Student: The target is cytolethal distending toxin protein C from Glaesserella.

Target sequence: MLKRFTLLMTLGVCQFSLAETPPMPPAPTPTPSTYPDVVEIKPPVISLRSLNTGEPVSNRSYDRNDPREVQWRLVDVIVKNRRFVQFKVFDKEDRCLVGDGGTLPCGQTDTLFRLVPTDTGAFILTDPNTGKCLTSENYGSYGFQNCLRTSSAEPSNIPLKHLWIIAPPFGPSRLL

Starting minibinder: GKTPEEKAKEELDKIADYFNENELPKKIRHKYMKKYKKIVKGFKKGESPKKVLKKAKKLLKKLKKEAEQ

Structure prediction before any mutation:
């Protein structure tokens, strides 16, 4: 008994599949129930903040007295086996952030971002069409600019203006 | 009742709504988004709300006119 299980454990990374070698039911063993029917669940609500200025990206005006203006749903999108993200207006079905400002329908390629992690825990967001970096400016302004490096010798030499934090939403968490 | 700040914010929101409700040609969108950002920057820097409101109204009027051509 023990010798048989020992041999099996040396051949695979199997866990402790011990003891129950009774006759298998005639029905095939069902696949693990790791494939529920596809259920549309809402992507999490987040704020997108510049590491440089601390200012959040707004879907309307600059004023943060209404926390809904700085709330986005972070959407994971796969296109041709490549991972992208979108920032969907939290209460709209089809309005997504565009890096030059404002929103477009989420089917537009101008709404796609490549999310690139860094060793600081912040992210670089690049335009898949141009390779440019989303770049913060003073007073909560932003846009795509050529990606800059402070030094080619340092892995974490990306300027703060290219770095972004995905953080909890501002204000009351009524939508979480 | 609305304050000058509230009126300015509302007018800026109308511009943002216009961008969101209309699929503009890229050249027009780029031109007017740049101008819009400049007005918002001035507002955040403390420019008079009455001046911001005037600028925003003029920008929205020009945007609508050019987009319809």

Every structure and effect here is predicted, with no binding measurements behind it. What does N20E do to the binder?

Tutor: The modelled interaction gets stronger. In the binder's first helix, Asn20 hydrogen-bonds to target Thr103. Glu20 gives that up but keeps a backbone hydrogen bond to target Arg95, rests against it, and forms a salt bridge with target Lys92. An acid probably suits these basic neighbours. This design becomes the reference, the best so far, on which edits are made and judged.

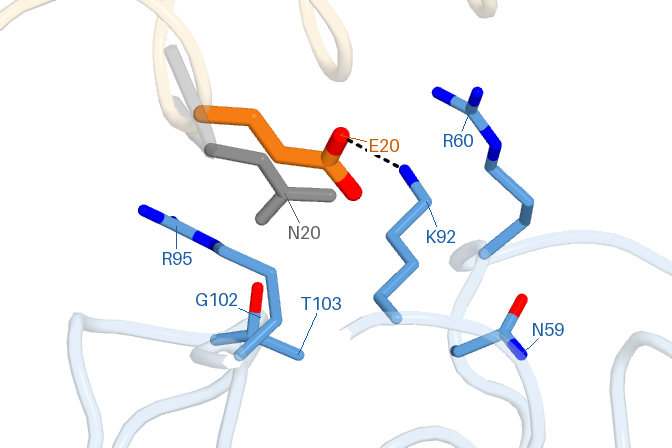
N20E, with the old side chain gray, the new one orange, and target residues including Lys92, Arg95 and Thr103 blue. Throughout, dashed lines are the polar contacts of just the one model drawn; some don't hold up in repeat predictions, and the text doesn't count them.

Student: What about R29M, in the second helix?

Tutor: Computed binding goes down sharply. Binder Arg29 pairs with target Asp100, hydrogen-bonds to the target backbone at Gly101 and Thr103, and touches Leu104. Methionine lacks the charge and the hydrogen-bond donors, which may be why the binder can no longer be placed reliably.

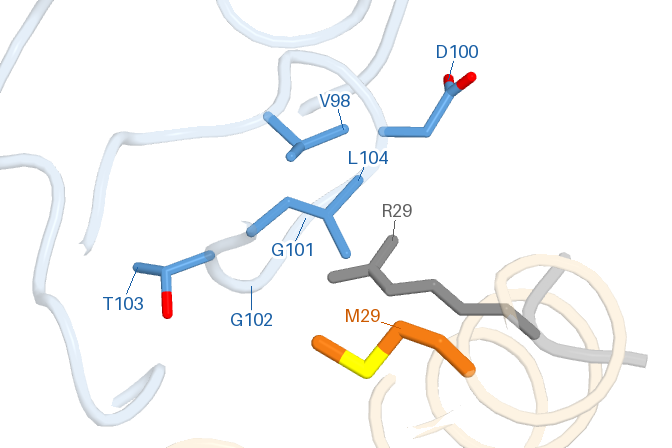
R29M, with target Asp100, Gly101, Thr103 and Leu104.

Student: And E23D together with V40I?

Tutor: That design comes out behind in the prediction. In the binder's loop, Glu23 grazes target Gln108, while Asp23 grazes Arg95 and Pro105. In the second helix, Ile40 loses Val40's contact with target Ser61. Either edit could be responsible, and neither is kept.

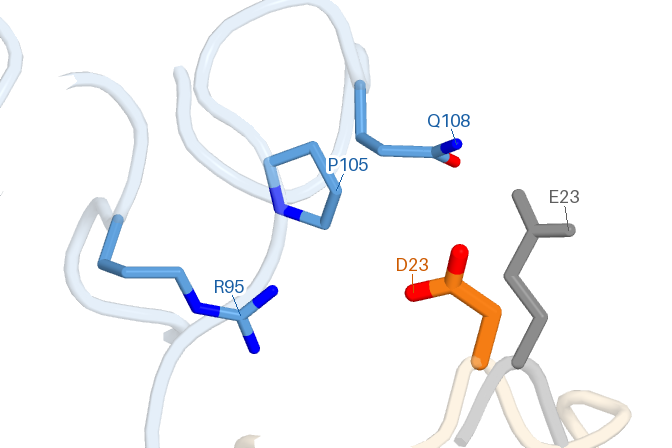
E23D, with target Arg95, Pro105 and Gln108.

Student: How does R29V fare?

Tutor: It is predicted to weaken binding greatly. Short, nonpolar valine cannot reproduce arginine's salt bridge to target Asp100 or its hydrogen bonds. As with methionine, no dependable binding arrangement emerges, suggesting that those polar contacts anchor the binder.

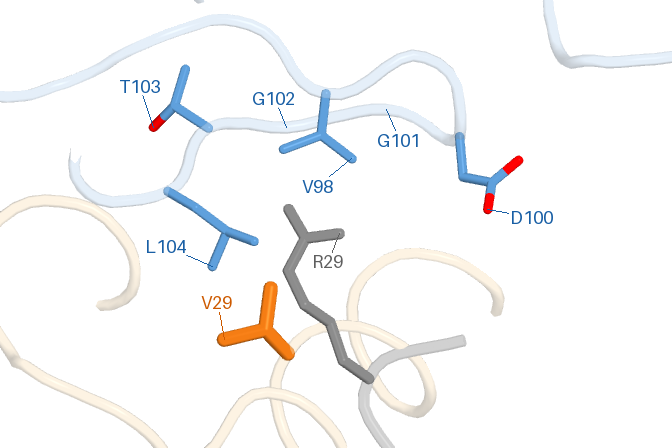
R29V, with target Asp100, Gly101, Thr103 and Leu104.

Student: What happens with K45R?

Tutor: Computed binding is essentially unchanged, so the reference stands. Lys45, in the binder's second helix, lies against target Tyr139, and arginine does likewise. Both are long and positively charged, which plausibly makes them interchangeable here.

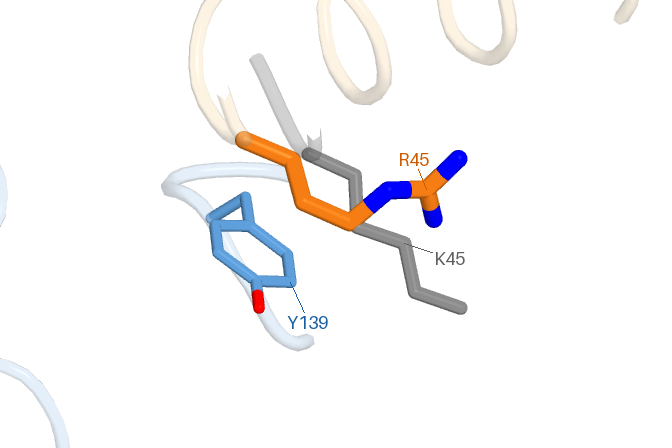
K45R, with target Tyr139.

Student: And F19L with K45Q?

Tutor: The predicted effect is negative. Phe19, in the binder's first helix, brushes target Arg95, whereas Leu19 has no consistent contact. Binder Gln45 still meets target Tyr139, but without a charge. The lost ring and the lost charge cannot be separated here.

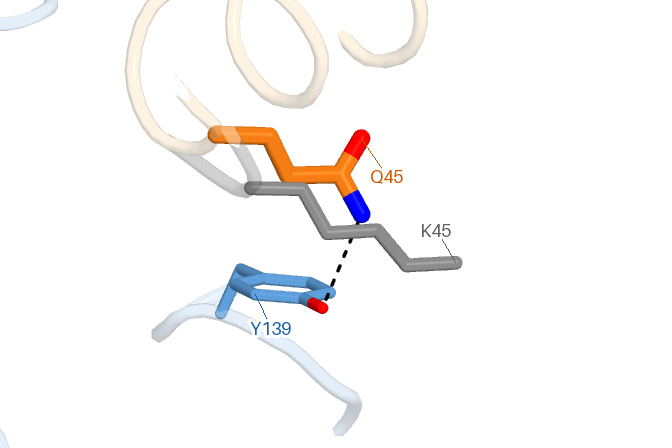
K45Q, with target Tyr139.

Student: What about A16G with K45E?

Tutor: The modelled interaction gets much weaker. Ala16, in the binder's first helix, sits against target Arg60; glycine only skims Ser61, and generally destabilizes helices. Binder Glu45 stays on target Tyr139 with the charge reversed. Both edits could contribute.

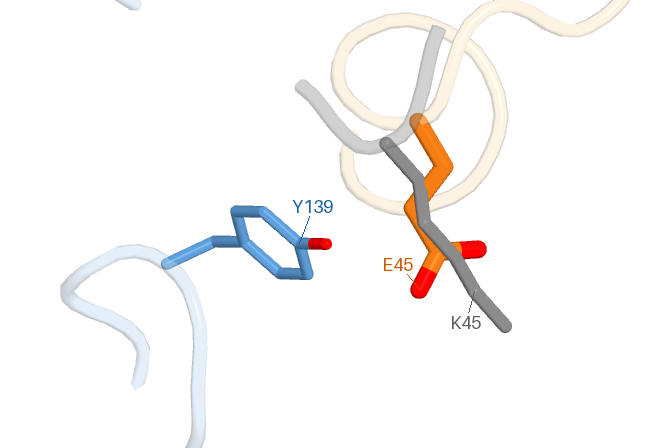
K45E, with target Tyr139.

Student: What does E20F do?

Tutor: It comes out far behind in the prediction, with no trustworthy placement of the binder. Phenylalanine cannot replace Glu20's salt bridge to target Lys92, and its bulky ring probably fits this polar patch poorly.

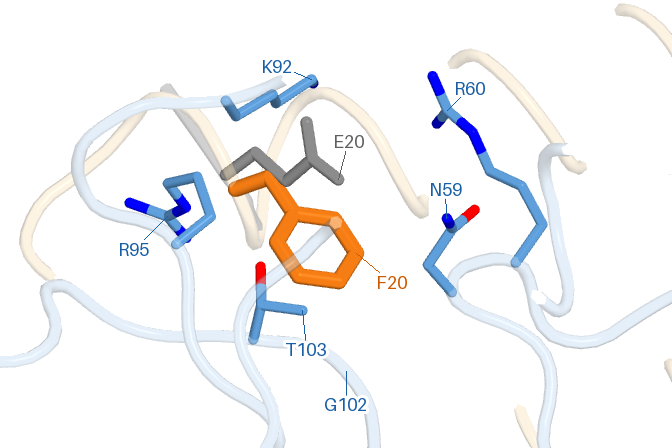
E20F laid onto the earlier design's pose, with target Arg60, Lys92, Arg95 and Thr103.

Student: And K45L?

Tutor: Computed binding goes down steeply. Leucine touches target Tyr139 just as lysine does, so the contacts don't explain the drop. Since arginine is tolerated, positive charge may be what matters.

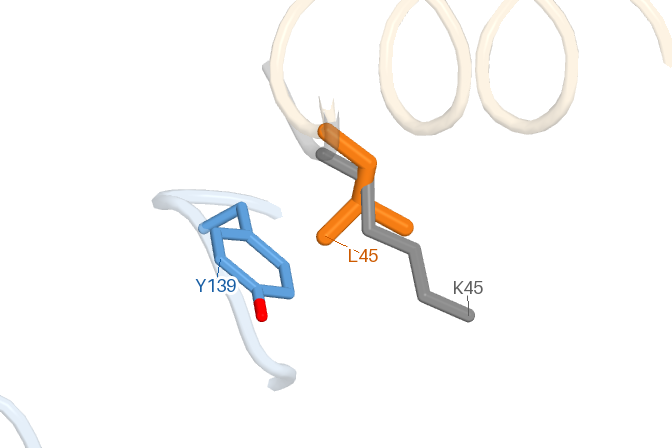
K45L, with target Tyr139.

Student: How about D13W, in the first helix?

Tutor: It is predicted to weaken binding. Binder Asp13 hydrogen-bonds to target Tyr62 and forms a salt bridge with Arg64. Tryptophan lies against both, and against Ser61, but makes neither bond. Binder Asp17 also loses its bridge to target Arg60. Bulk apparently fails to repay the polar losses.

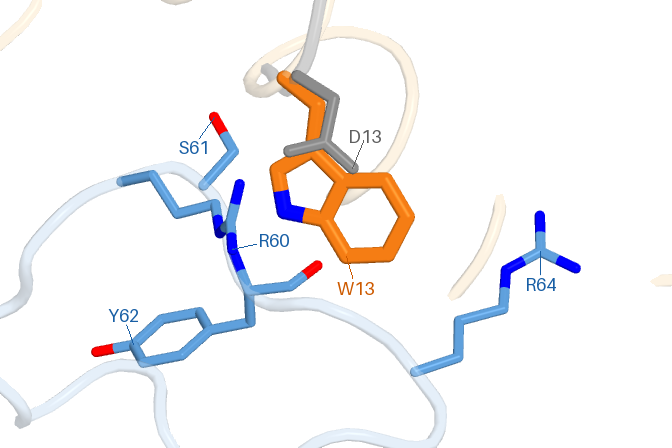
D13W, with target Arg60, Ser61, Tyr62 and Arg64.

Student: What does K45E do alone?

Tutor: The predicted effect is strongly negative, even without A16G. Contact with target Tyr139 persists, although binder Asp13 loses its hold on target Tyr62 and Arg64. This again suggests a preference for positive charge at position 45, though no acidic partner appears among its contacts.

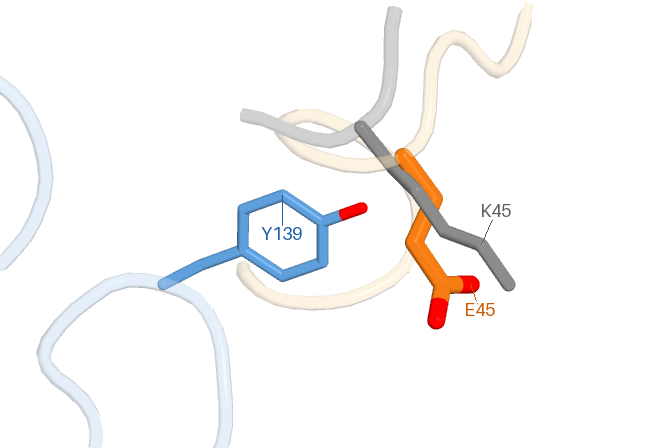
K45E as a single edit, with target Tyr139.

Student: And D13L?

Tutor: The modelled interaction gets weaker. Leucine just reaches target Tyr62, losing aspartate's hydrogen bond there and its salt bridge to Arg64. Binder Tyr36 and Val40 also leave target Ser61, as they do with tryptophan. This spot seems to prefer a small polar side chain.

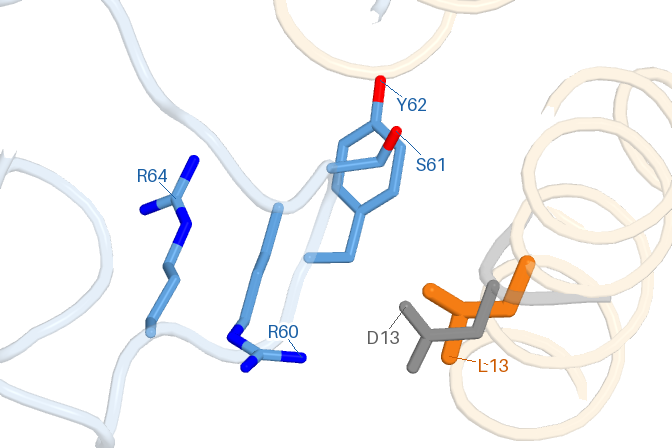
D13L, with target Ser61, Tyr62 and Arg64.

Student: What about K44H, in the second helix?

Tutor: Computed binding goes up. Like lysine, histidine rests against target Tyr62 and Tyr139, but its hydrogen bond goes to the backbone of target Ser61 instead of Tyr139. Binder Lys9 gains a salt bridge to target Glu69, and binder Leu12 meets Ser61, while binder Asp13 lets go of Tyr62 and Arg64. A compact polar ring may seat this region better. K44H joins N20E in the reference.

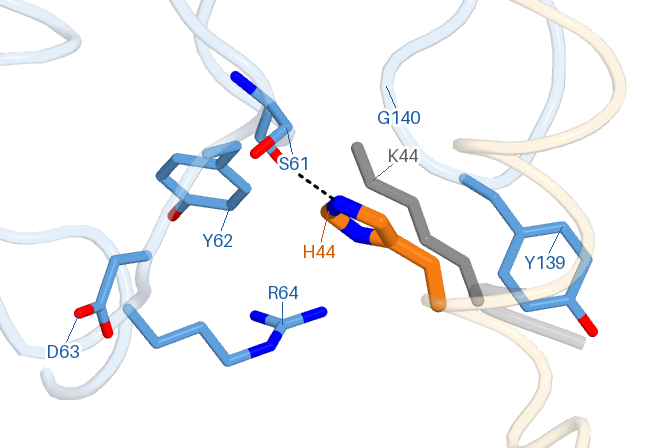
K44H, with target Ser61, Tyr62 and Tyr139.

Student: How does F19Y fare?

Tutor: This design comes out far behind in the prediction and is dropped. Binder Phe19 hardly contacts target Arg95, whereas Tyr19 hydrogen-bonds to it through its own backbone. That apparent gain leaves the result unexplained.

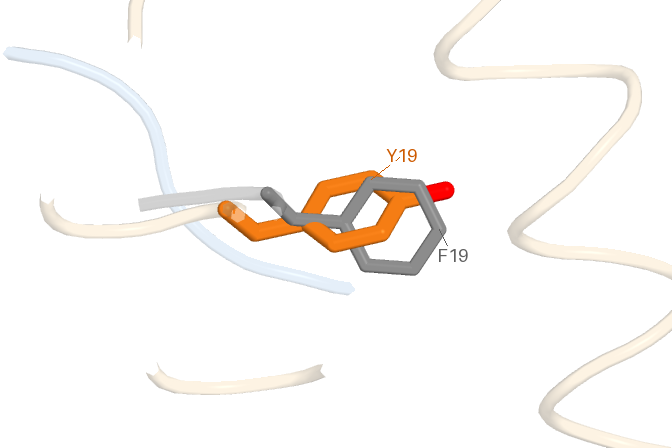
F19Y, with no target residue near enough to be drawn.

Student: And E23D combined with K41F?

Tutor: The pair is predicted to strengthen binding. The binder shifts, and its Asp23 forms a salt bridge with target Arg95 and nestles against Leu104 and Pro105, where Glu23 has no stable contact. Phe41, in the second helix, takes over lysine's contact with target Tyr139, possibly benefiting from ring-to-ring packing. Binder Glu20 loses its bridge to target Lys92. Neither edit can take sole credit, and both enter the reference.

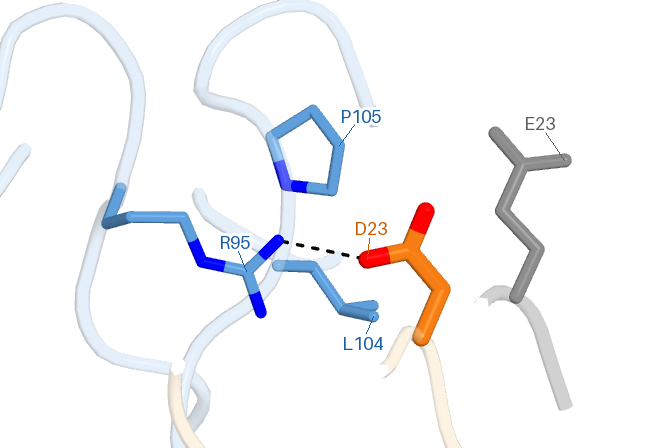
E23D, with target Arg95, Leu104 and Pro105.

Student: What does F19Y do on this reference?

Tutor: Here the predicted effect is positive, and the edit is kept. Binder Tyr19 retains phenylalanine's backbone hydrogen bond to target Arg95 and adds packing against target Gly101 and Gly102. Binder Arg29 gains a salt bridge to target Asp110, though some bonds to Asp100 and Gly101 disappear. Glycines leave backbone exposed for a ring to cover, and the shifted pose presumably brings them within reach. The same edit can thus have opposite effects in different settings.

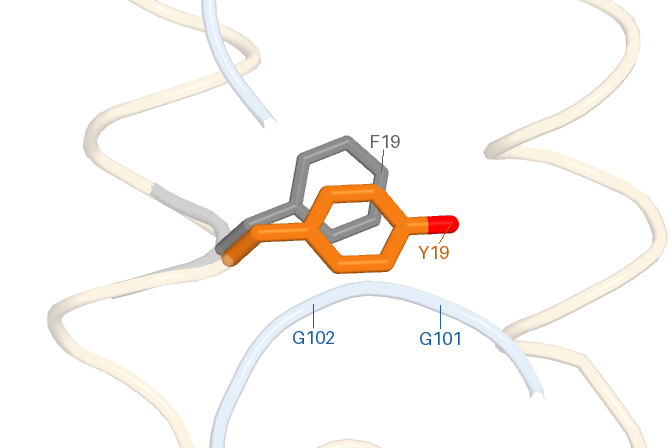
F19Y, with target Gly101 and Gly102.

Student: And F41L?

Tutor: Computed binding goes down a long way. Leucine still touches target Tyr139, but the binder moves: its Tyr19 leaves the two target glycines, and its Asn22 loses a backbone hydrogen bond to target Arg95. Phenylalanine's ring may hold an orientation that these distant contacts need.

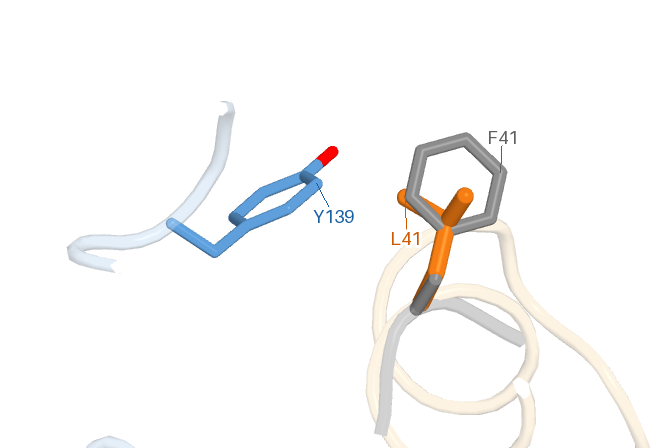
F41L, with the old binder laid onto the new pose beside target Tyr139.

Student: Which design is best overall?

Tutor: The one carrying F19Y, N20E, E23D, K41F and K44H. It comes out far ahead of the start in the prediction, with a confidently modelled interface.

Its sequence: GKTPEEKAKEELDKIADYYEENDLPKKIRHKYMKKYKKIVFGFHKGESPKKVLKKAKKLLKKLKKEAEQ

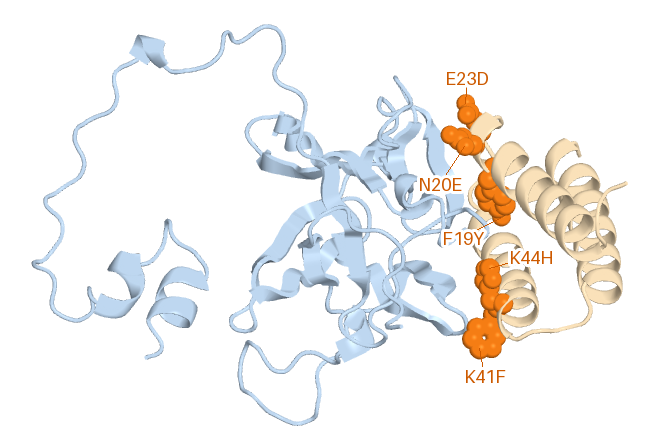
The final complex, with the target pale blue, the binder pale orange, and side chains that differ from the start as orange spheres.

Student: So what does this target want from a binder?

Tutor: The predictions favor matched charges: binder Arg29 against target Asp100 and Asp110, binder Lys9 against target Glu69, and acids at binder positions 17, 20 and 23 near target Arg60, Lys92 and Arg95. They also favor rings: binder Phe41 on target Tyr139, binder His44 bonded to the backbone of target Ser61, and binder Tyr19 on the target glycines, though that tyrosine helps only once Asp23 and Phe41 are present.

On the binder, they favor keeping aspartate at 13 and lysine or arginine at 45, and avoiding hydrophobic replacements at 13, 20 and 29, leucine at 41, and leucine or glutamate at 45.